# Antibody Fv substitutions against a Brevibacterium Lsr2 family protein

The starting design is an antibody Fv of 225 residues, and the modelling cannot place it with any confidence on its target, an Lsr2 family protein from Brevibacterium.

Target sequence: MARALIESIADDLDGTPITSDDEGRSLRFTLDRVTYEIDLTHDHIDELATALQPFIAVARKRRVASSRQPRSHRDKEQLDAIRRWAREAGYEVSDHGRIPQAVEDAYSKAH

Starting design: VH: EVTLKESGPALVKPTQTLTLTCTFSGFSLSTFLLGVGWIRQPPGKALEWLANIFYSNSKYYNPSLKNRLTISKDTSKNQVVLTMTNMDPVDTATYYCARIYLTVIDVWGQGTMVTVSS VL: DIQMTQSPSSLSASVGDRVTITCLASEDIYLNLAWYQQKPGKAPKLLIYAAIVLASGVPSRFSGSGSGTDYTLTISSLQPEDFATYYCQQHYSKVWTFGGGTKVEIK

In silico complex, binder last:
């Protein structure tokens, strides 16, 4: 059997090995202007999300300019941003075509 | 629009296994921090949480029912399945599935009534 | 398990009344509390989450408050469509629990 080279990460709080996406993953979070990266099991991700929930619930979600867009069509950029946000929030959206009204309504509510 | 719909038998005999399917649209269970949960309500009684499954395939069960419940997902079909073994007349209830975002139920299915009797 | 004790179990009120429903958690839930409204024959509907945040489309006469273990749902001026059963639910732990419910009836 071929041996695959697997990137091995471990939970940064307790050292638990993370060998697949089912066990955990790497996350980034930003506090003001500083971005941190942390490797966590899903149990610890859930703890982090729970601790943040009351603050997220009252916060205004901001668009993240995570990629450079040196020259792009504004309508396409706007549509792609809505689709990305919708997928992150759990909406089912296609890669192209019309954005469902429920998604547009939810996007407007969150922004 | 986010919707969820429960399907399964309306009548189950005691000792049989109940299988309920939640079919949803308007979201994908592959999205970070999303989940689907199951809640039941016996006629005239309070809501009782049964189980949750999340995007990560993490699963959580009501401890009093843990040995009777199995939850699974098929992300490509937008379905979540709940299996409950050894049904008893006290398990007669309306069963709901619901979407979870950031630990909060934000959308409920319409529910399906399951009667357990001979 | 975090036990949720909801009171009262029922109340009678008139249109225009101020209604207060309480929910006590057996341990600190750090504002991770939701309130649901359920009308007969219908699925529950989210009213409030994170103790204080109104869900989309919920009228401003509904408000949530509290911290620690003690939480309150208030309806400032009861309307005819508000006669329903209300449930609290903690969403802090991995094992969710609901309160026993409060039925709000017409006096």

All structures here are computer models, and the binding effects are predicted from them rather than measured. HC and LC mark the binder's heavy and light chains, and numbering runs sequentially along each chain, without an antibody scheme. Each design is built on the best one so far, the current lead, and compared with it.

## Design 1: HC G26E and LC I52L

Predicted affinity after HC G26E and LC I52L is about the same. One substitution adds an acidic side chain to CDR-H1, and the other reshapes a hydrophobic one in CDR-L2. Neither version of the binder docks reliably, so there are no contacts to compare. The starting design remains the current lead.

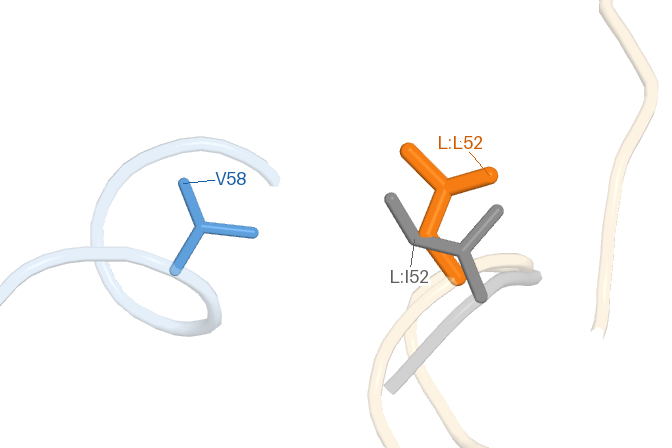
LC I52L is shown with target V58, with the old side chain in gray, the new one in orange and the target in blue. Only one of the repeated predictions is pictured each time, with dashes for its possible hydrogen bonds; the text follows the consensus of the predictions, so the two can differ.

## Design 2: LC Y30F

The sequence containing LC Y30F is predicted to bind about as tightly as the current lead. Removing this hydroxyl from CDR-L1 leaves the binder's placement uncertain, and the substitution is dropped.

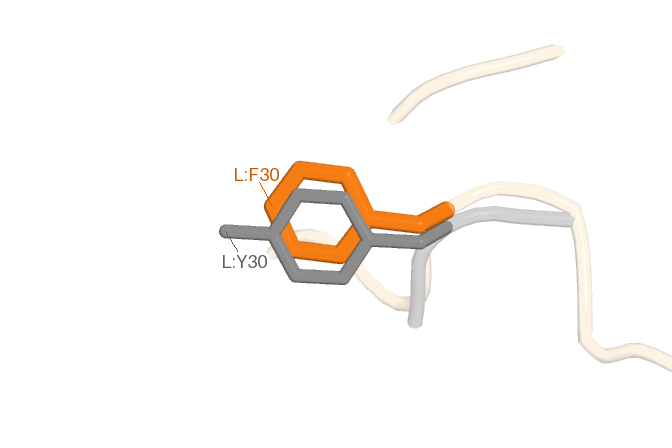
LC Y30F is shown, with no target residue near enough to draw.

## Design 3: HC S58N and LC H91D

In our computational screen, HC S58N with LC H91D is predicted to strengthen binding greatly. The Fv now takes a defined position against a target helix. HC N58, in CDR-H2, rests against target H42 and hydrogen bonds to its backbone, as well as to target D43 and D46. LC D91, in CDR-L3, only grazes target T50.

Asparagine reaches farther than serine, and its amide can both donate and accept hydrogen bonds, which plausibly suits this polar patch. The contacts point toward HC N58, but the two effects are not separated. Both substitutions are carried forward.

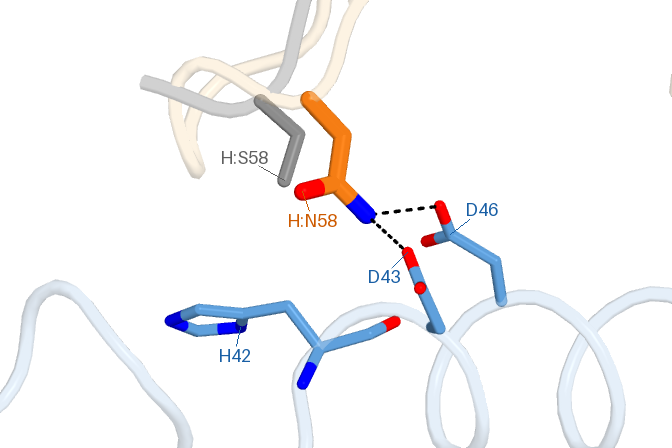
HC S58N is shown with target H42, D43 and D46.

## Design 4: LC I52V

The expected effect of LC I52V is that binding gets neither stronger nor weaker. Isoleucine sits against target V58, while valine, one carbon shorter, hardly reaches it. That contact appears to contribute little, and the current lead keeps LC I52.

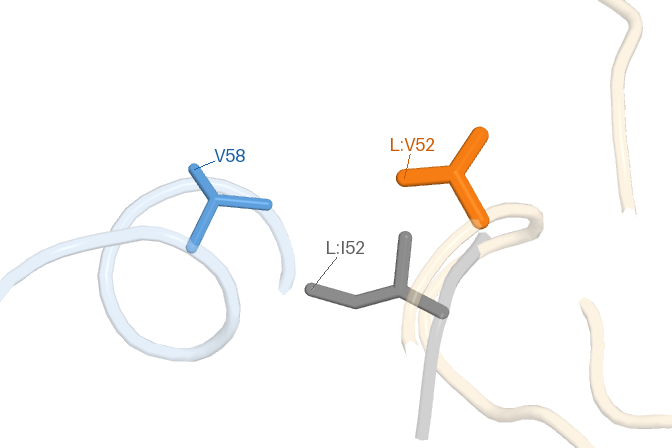
LC I52V is shown with target V58.

## Design 5: LC Y92R

Predicted affinity improves after LC Y92R. The tyrosine in CDR-L3 only brushes target T50, and the arginine makes similarly faint contact with target T50 and A51. The clearer gains lie elsewhere: HC Y60 settles against target D46, and LC N32 hydrogen bonds to target Q53 and the backbone of T50.

A positive charge may complement a helix bearing target D43, D46 and E47, or the new side chain may let neighbouring loops seat better. Its direct contacts do not settle the matter. LC R92 joins the current lead.

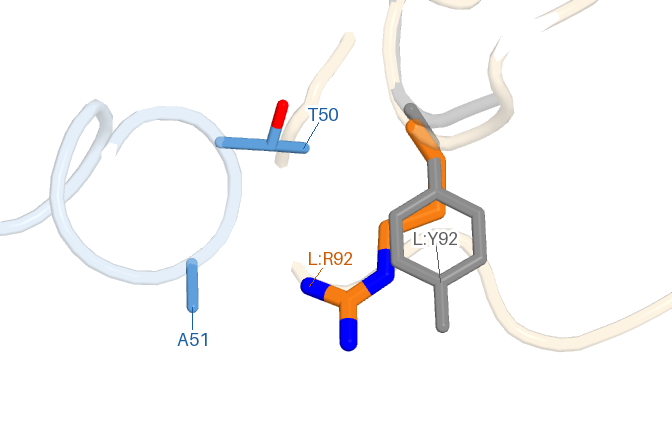
LC Y92R is shown with target T50 and A51.

## Design 6: LC V53A

The sequence containing LC V53A has essentially unchanged predicted affinity. Valine in CDR-L2 packs against target A57, whereas alanine just skims target A57 and V58. This end of the interface seems to tolerate a smaller side chain, but the substitution is not kept.

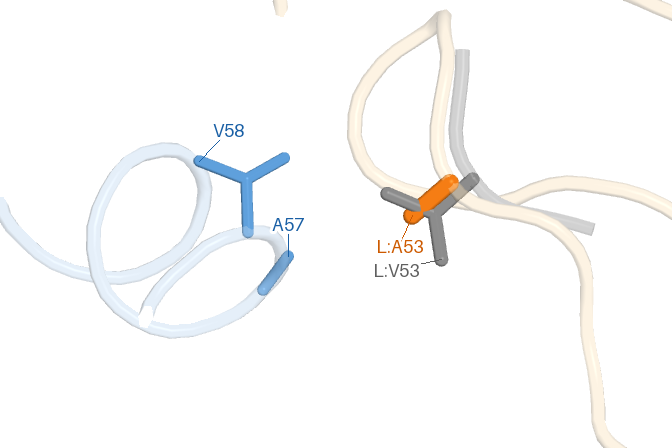
LC V53A is shown with target A57 and V58.

## Design 7: HC F54I and LC K94R

Together, HC F54I and LC K94R are predicted to weaken binding sharply. In the current lead, LC K94 forms a salt bridge with target E47, and HC F54 has no consistent target contact. The variant can no longer be placed reliably.

Arginine keeps the positive charge but changes its geometry, while losing the aromatic ring could disturb the shape of CDR-H2. Either or both could be responsible, and both are discarded.

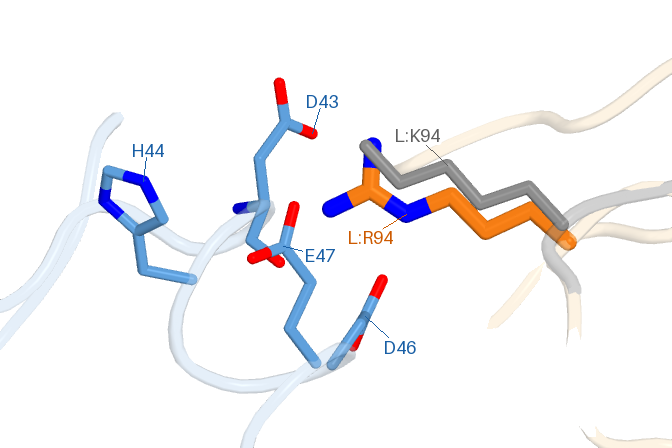
LC K94R is shown with target D43, H44, D46 and E47, with the variant laid onto the earlier design's pose.

## Design 8: HC Y60F

The expected effect of HC Y60F is much weaker binding. Tyrosine in CDR-H2 both hydrogen bonds to target D46 and packs against it. Phenylalanine lacks the hydroxyl and keeps only marginal contact. HC N58 also loses its packing and backbone hydrogen bond at target H42, and LC N32 loses its bond to the target T50 backbone.

HC Y55 gains packing against target H42, evidently without making up the difference. The hydroxyl probably helps anchor the wider polar network by donating to the carboxylate. HC Y60 stays.

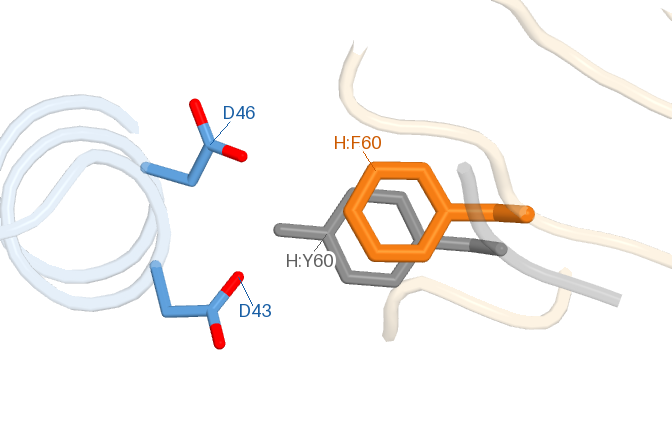
HC Y60F is shown with target D43 and D46.

## Design 9: HC T103M

Computed affinity improves after HC T103M. Threonine in CDR-H3 packs against target T50 alone, while methionine lies across target D46, A49 and T50. Its long, flexible, nonpolar side chain seems well suited to covering adjacent turns of the helix.

HC L33 takes over from HC L102 in packing against target A49, and LC N32 gives up its hydrogen bond to target Q53 and its packing against P54. The broader coverage apparently outweighs these losses, and HC M103 is carried forward.

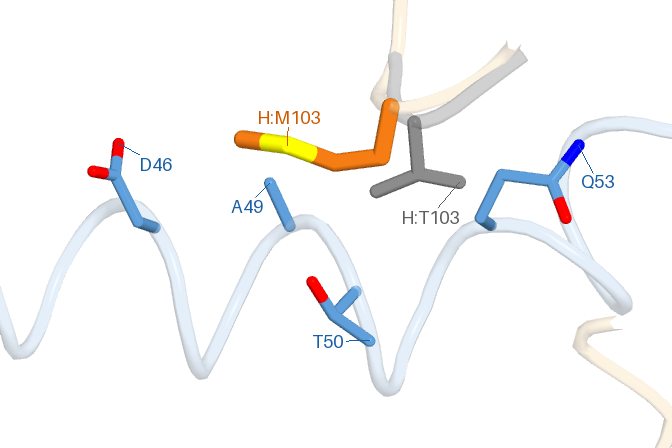
HC T103M is shown with target D46, A49, T50 and Q53.

## Design 10: HC V104Y and LC A50G

The sequence containing HC V104Y and LC A50G is predicted to bind more loosely. HC Y104 packs against target Q53 as valine does, so the larger ring finds no new partner. LC A50 rests on target P54, but glycine only grazes target Q53 and P54, although LC N32 regains packing against that proline.

The missing methyl group, a more flexible CDR-L2 or the added bulk in CDR-H3 could each contribute. Neither substitution is kept.

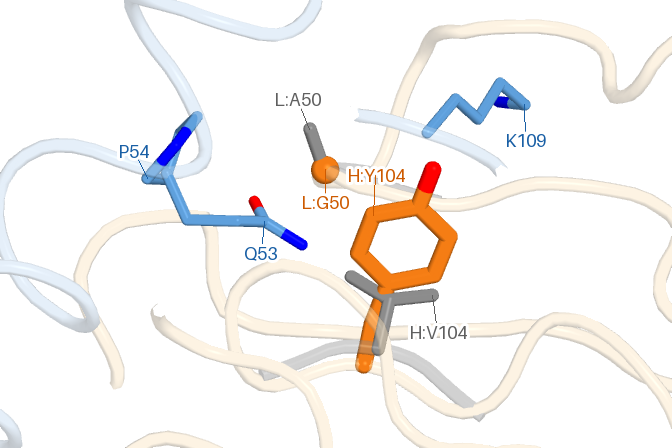
LC A50G and HC V104Y are shown with target Q53, P54 and K109, with the old binder laid onto the new pose.

## Design 11: LC V95P

In our computational screen, LC V95P is predicted to leave binding about the same. Neither residue at this CDR-L3 position makes lasting contact with the target. Elsewhere, HC Y60 gains a hydrogen bond to target D43, HC N58 loses its bond to the target H42 backbone, and LC K94 loses its packing and salt bridge with target E47. These shifts may offset one another. The current lead stands.

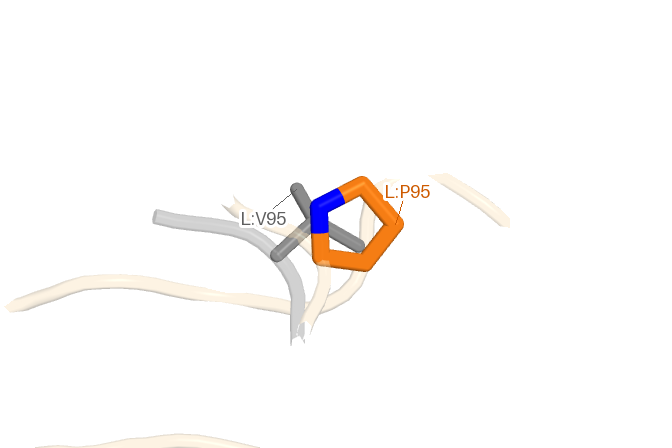
LC V95P is shown, with no target residue near enough to draw.

## Design 12: HC Y55N and LC D91K

The expected effect of HC Y55N with LC D91K is weaker binding. HC Y55 lightly touches target H42 and I45, and asparagine loses even that. LC K91 grazes target T50 much as aspartate does. LC K94 gains a salt bridge with target D43, while LC N32 loses its bond to the target T50 backbone.

Removing the ring or reversing the charge might unsettle the loops, but such faint contacts do not identify a cause. Both substitutions are dropped.

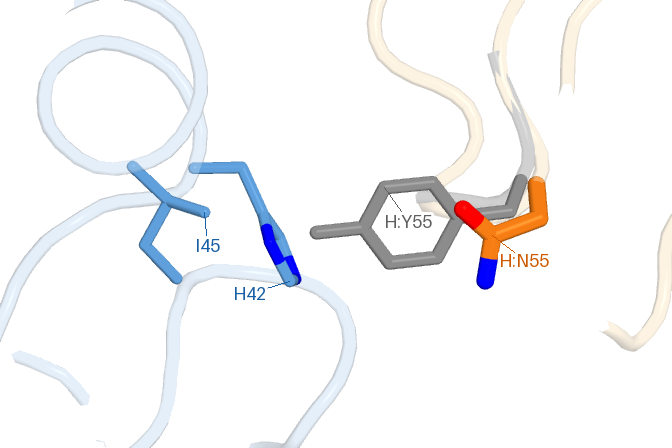
HC Y55N is shown with target H42 and I45.

## Design 13: HC F32Q

Predicted affinity falls after HC F32Q. Phenylalanine in CDR-H1 nestles against target R25 and L27 on a strand and I45 on the helix. Glutamine replaces this packing with a hydrogen bond to target R25, and HC L33 no longer packs against target A49.

HC Y55 also gains a hydrogen bond to target R25, and LC K94 a salt bridge with target D43. Added polar contacts seem a poor exchange for covering this largely hydrophobic patch. HC F32 stays.

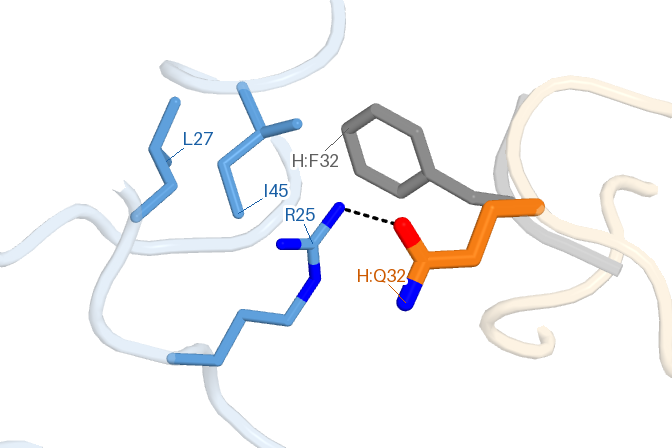
HC F32Q is shown with target R25, L27 and I45.

## Design 14: LC I52G

The sequence containing LC I52G is modelled as binding about as tightly as the current lead. Glycine gives up the packing against target V58 entirely, which supports the inference from valine that this contact is dispensable. The substitution is not adopted.

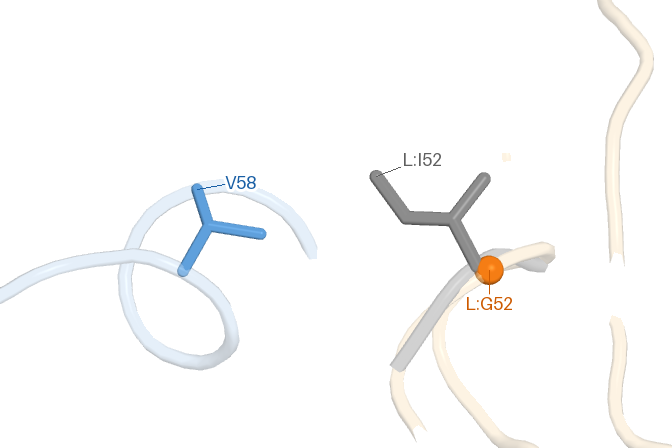
LC I52G is shown with target V58.

## Design 15: HC L33M

HC L33M is predicted to leave binding essentially unchanged. Methionine in CDR-H1 packs against target A49 just as leucine does, while HC M103 loses its own packing there. The two methionines may be competing for one small surface. The current lead keeps HC L33.

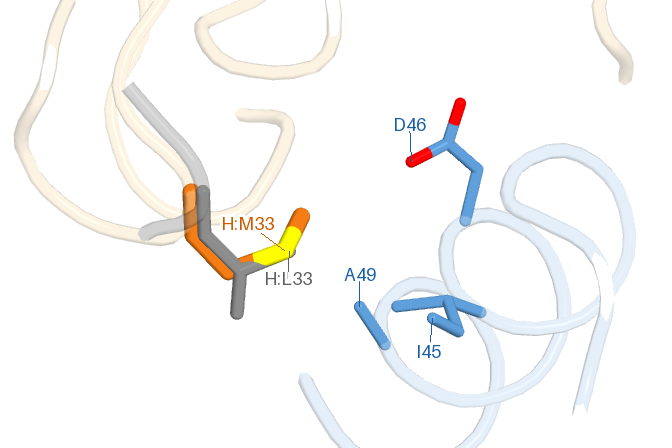
HC L33M is shown with target I45, D46 and A49.

## Design 16: LC D91S and LC R92K

With LC D91S and LC R92K, binding is expected to get neither stronger nor weaker. Both positions still skim target T50, though LC K92 lacks arginine's light contact with target A51, and LC N32 loses its bond to the target T50 backbone. Lysine preserves the positive charge, and in this pairing the acid at LC 91 appears unnecessary. Neither substitution is carried forward.

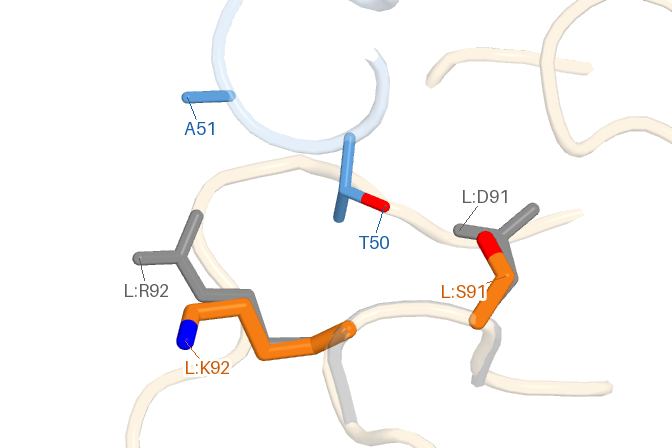
LC R92K and LC D91S are shown with target T50 and A51.

## The final design: HC S58N, HC T103M, LC H91D and LC Y92R

Design 9 is the best overall and is predicted to bind far better than the start. Confidence in its modelled interface is moderate.

Final sequence: VH: EVTLKESGPALVKPTQTLTLTCTFSGFSLSTFLLGVGWIRQPPGKALEWLANIFYSNNKYYNPSLKNRLTISKDTSKNQVVLTMTNMDPVDTATYYCARIYLMVIDVWGQGTMVTVSS VL: DIQMTQSPSSLSASVGDRVTITCLASEDIYLNLAWYQQKPGKAPKLLIYAAIVLASGVPSRFSGSGSGTDYTLTISSLQPEDFATYYCQQDRSKVWTFGGGTKVEIK

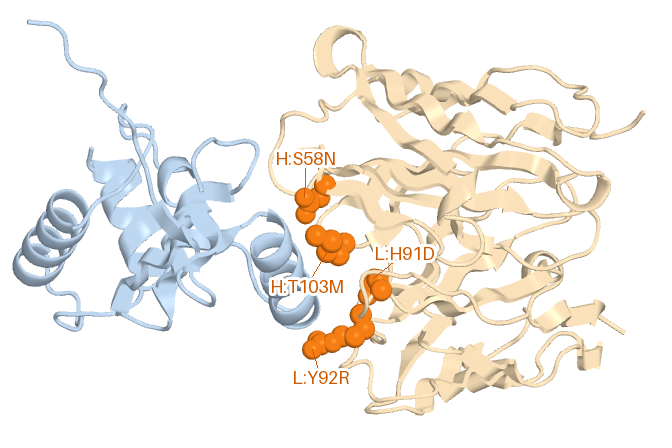
The whole final complex is shown with the target in pale blue, the binder in pale orange and the side chains that differ from the start as orange spheres.

## What this target wants from a binder

The predictions favor a binder that follows the target's helical surface from H42 to V58. At the acidic end, they favor hydrogen-bonding side chains: an amide at HC 58 for target H42, D43 and D46, and a tyrosine at HC 60 for target D46. A basic residue suits LC 92, despite little direct contact. LC K94 pairs with target E47, although one variant loses that bridge at no clear predicted cost.

Beside this polar network, the predictions favor nonpolar coverage: an aromatic ring at HC 32 over target R25, L27 and I45, methionine at HC 103 across target D46, A49 and T50, and leucine or methionine at HC 33. LC 52 and LC 53, near target A57 and V58, each tolerate smaller side chains.

The clearest things to avoid are removing the HC Y60 hydroxyl and exchanging the HC F32 ring for a polar amide. The predictions also disfavor HC F54I with LC K94R most strongly among the pairs, along with HC V104Y with LC A50G and HC Y55N with LC D91K, without showing which member of each pair is responsible.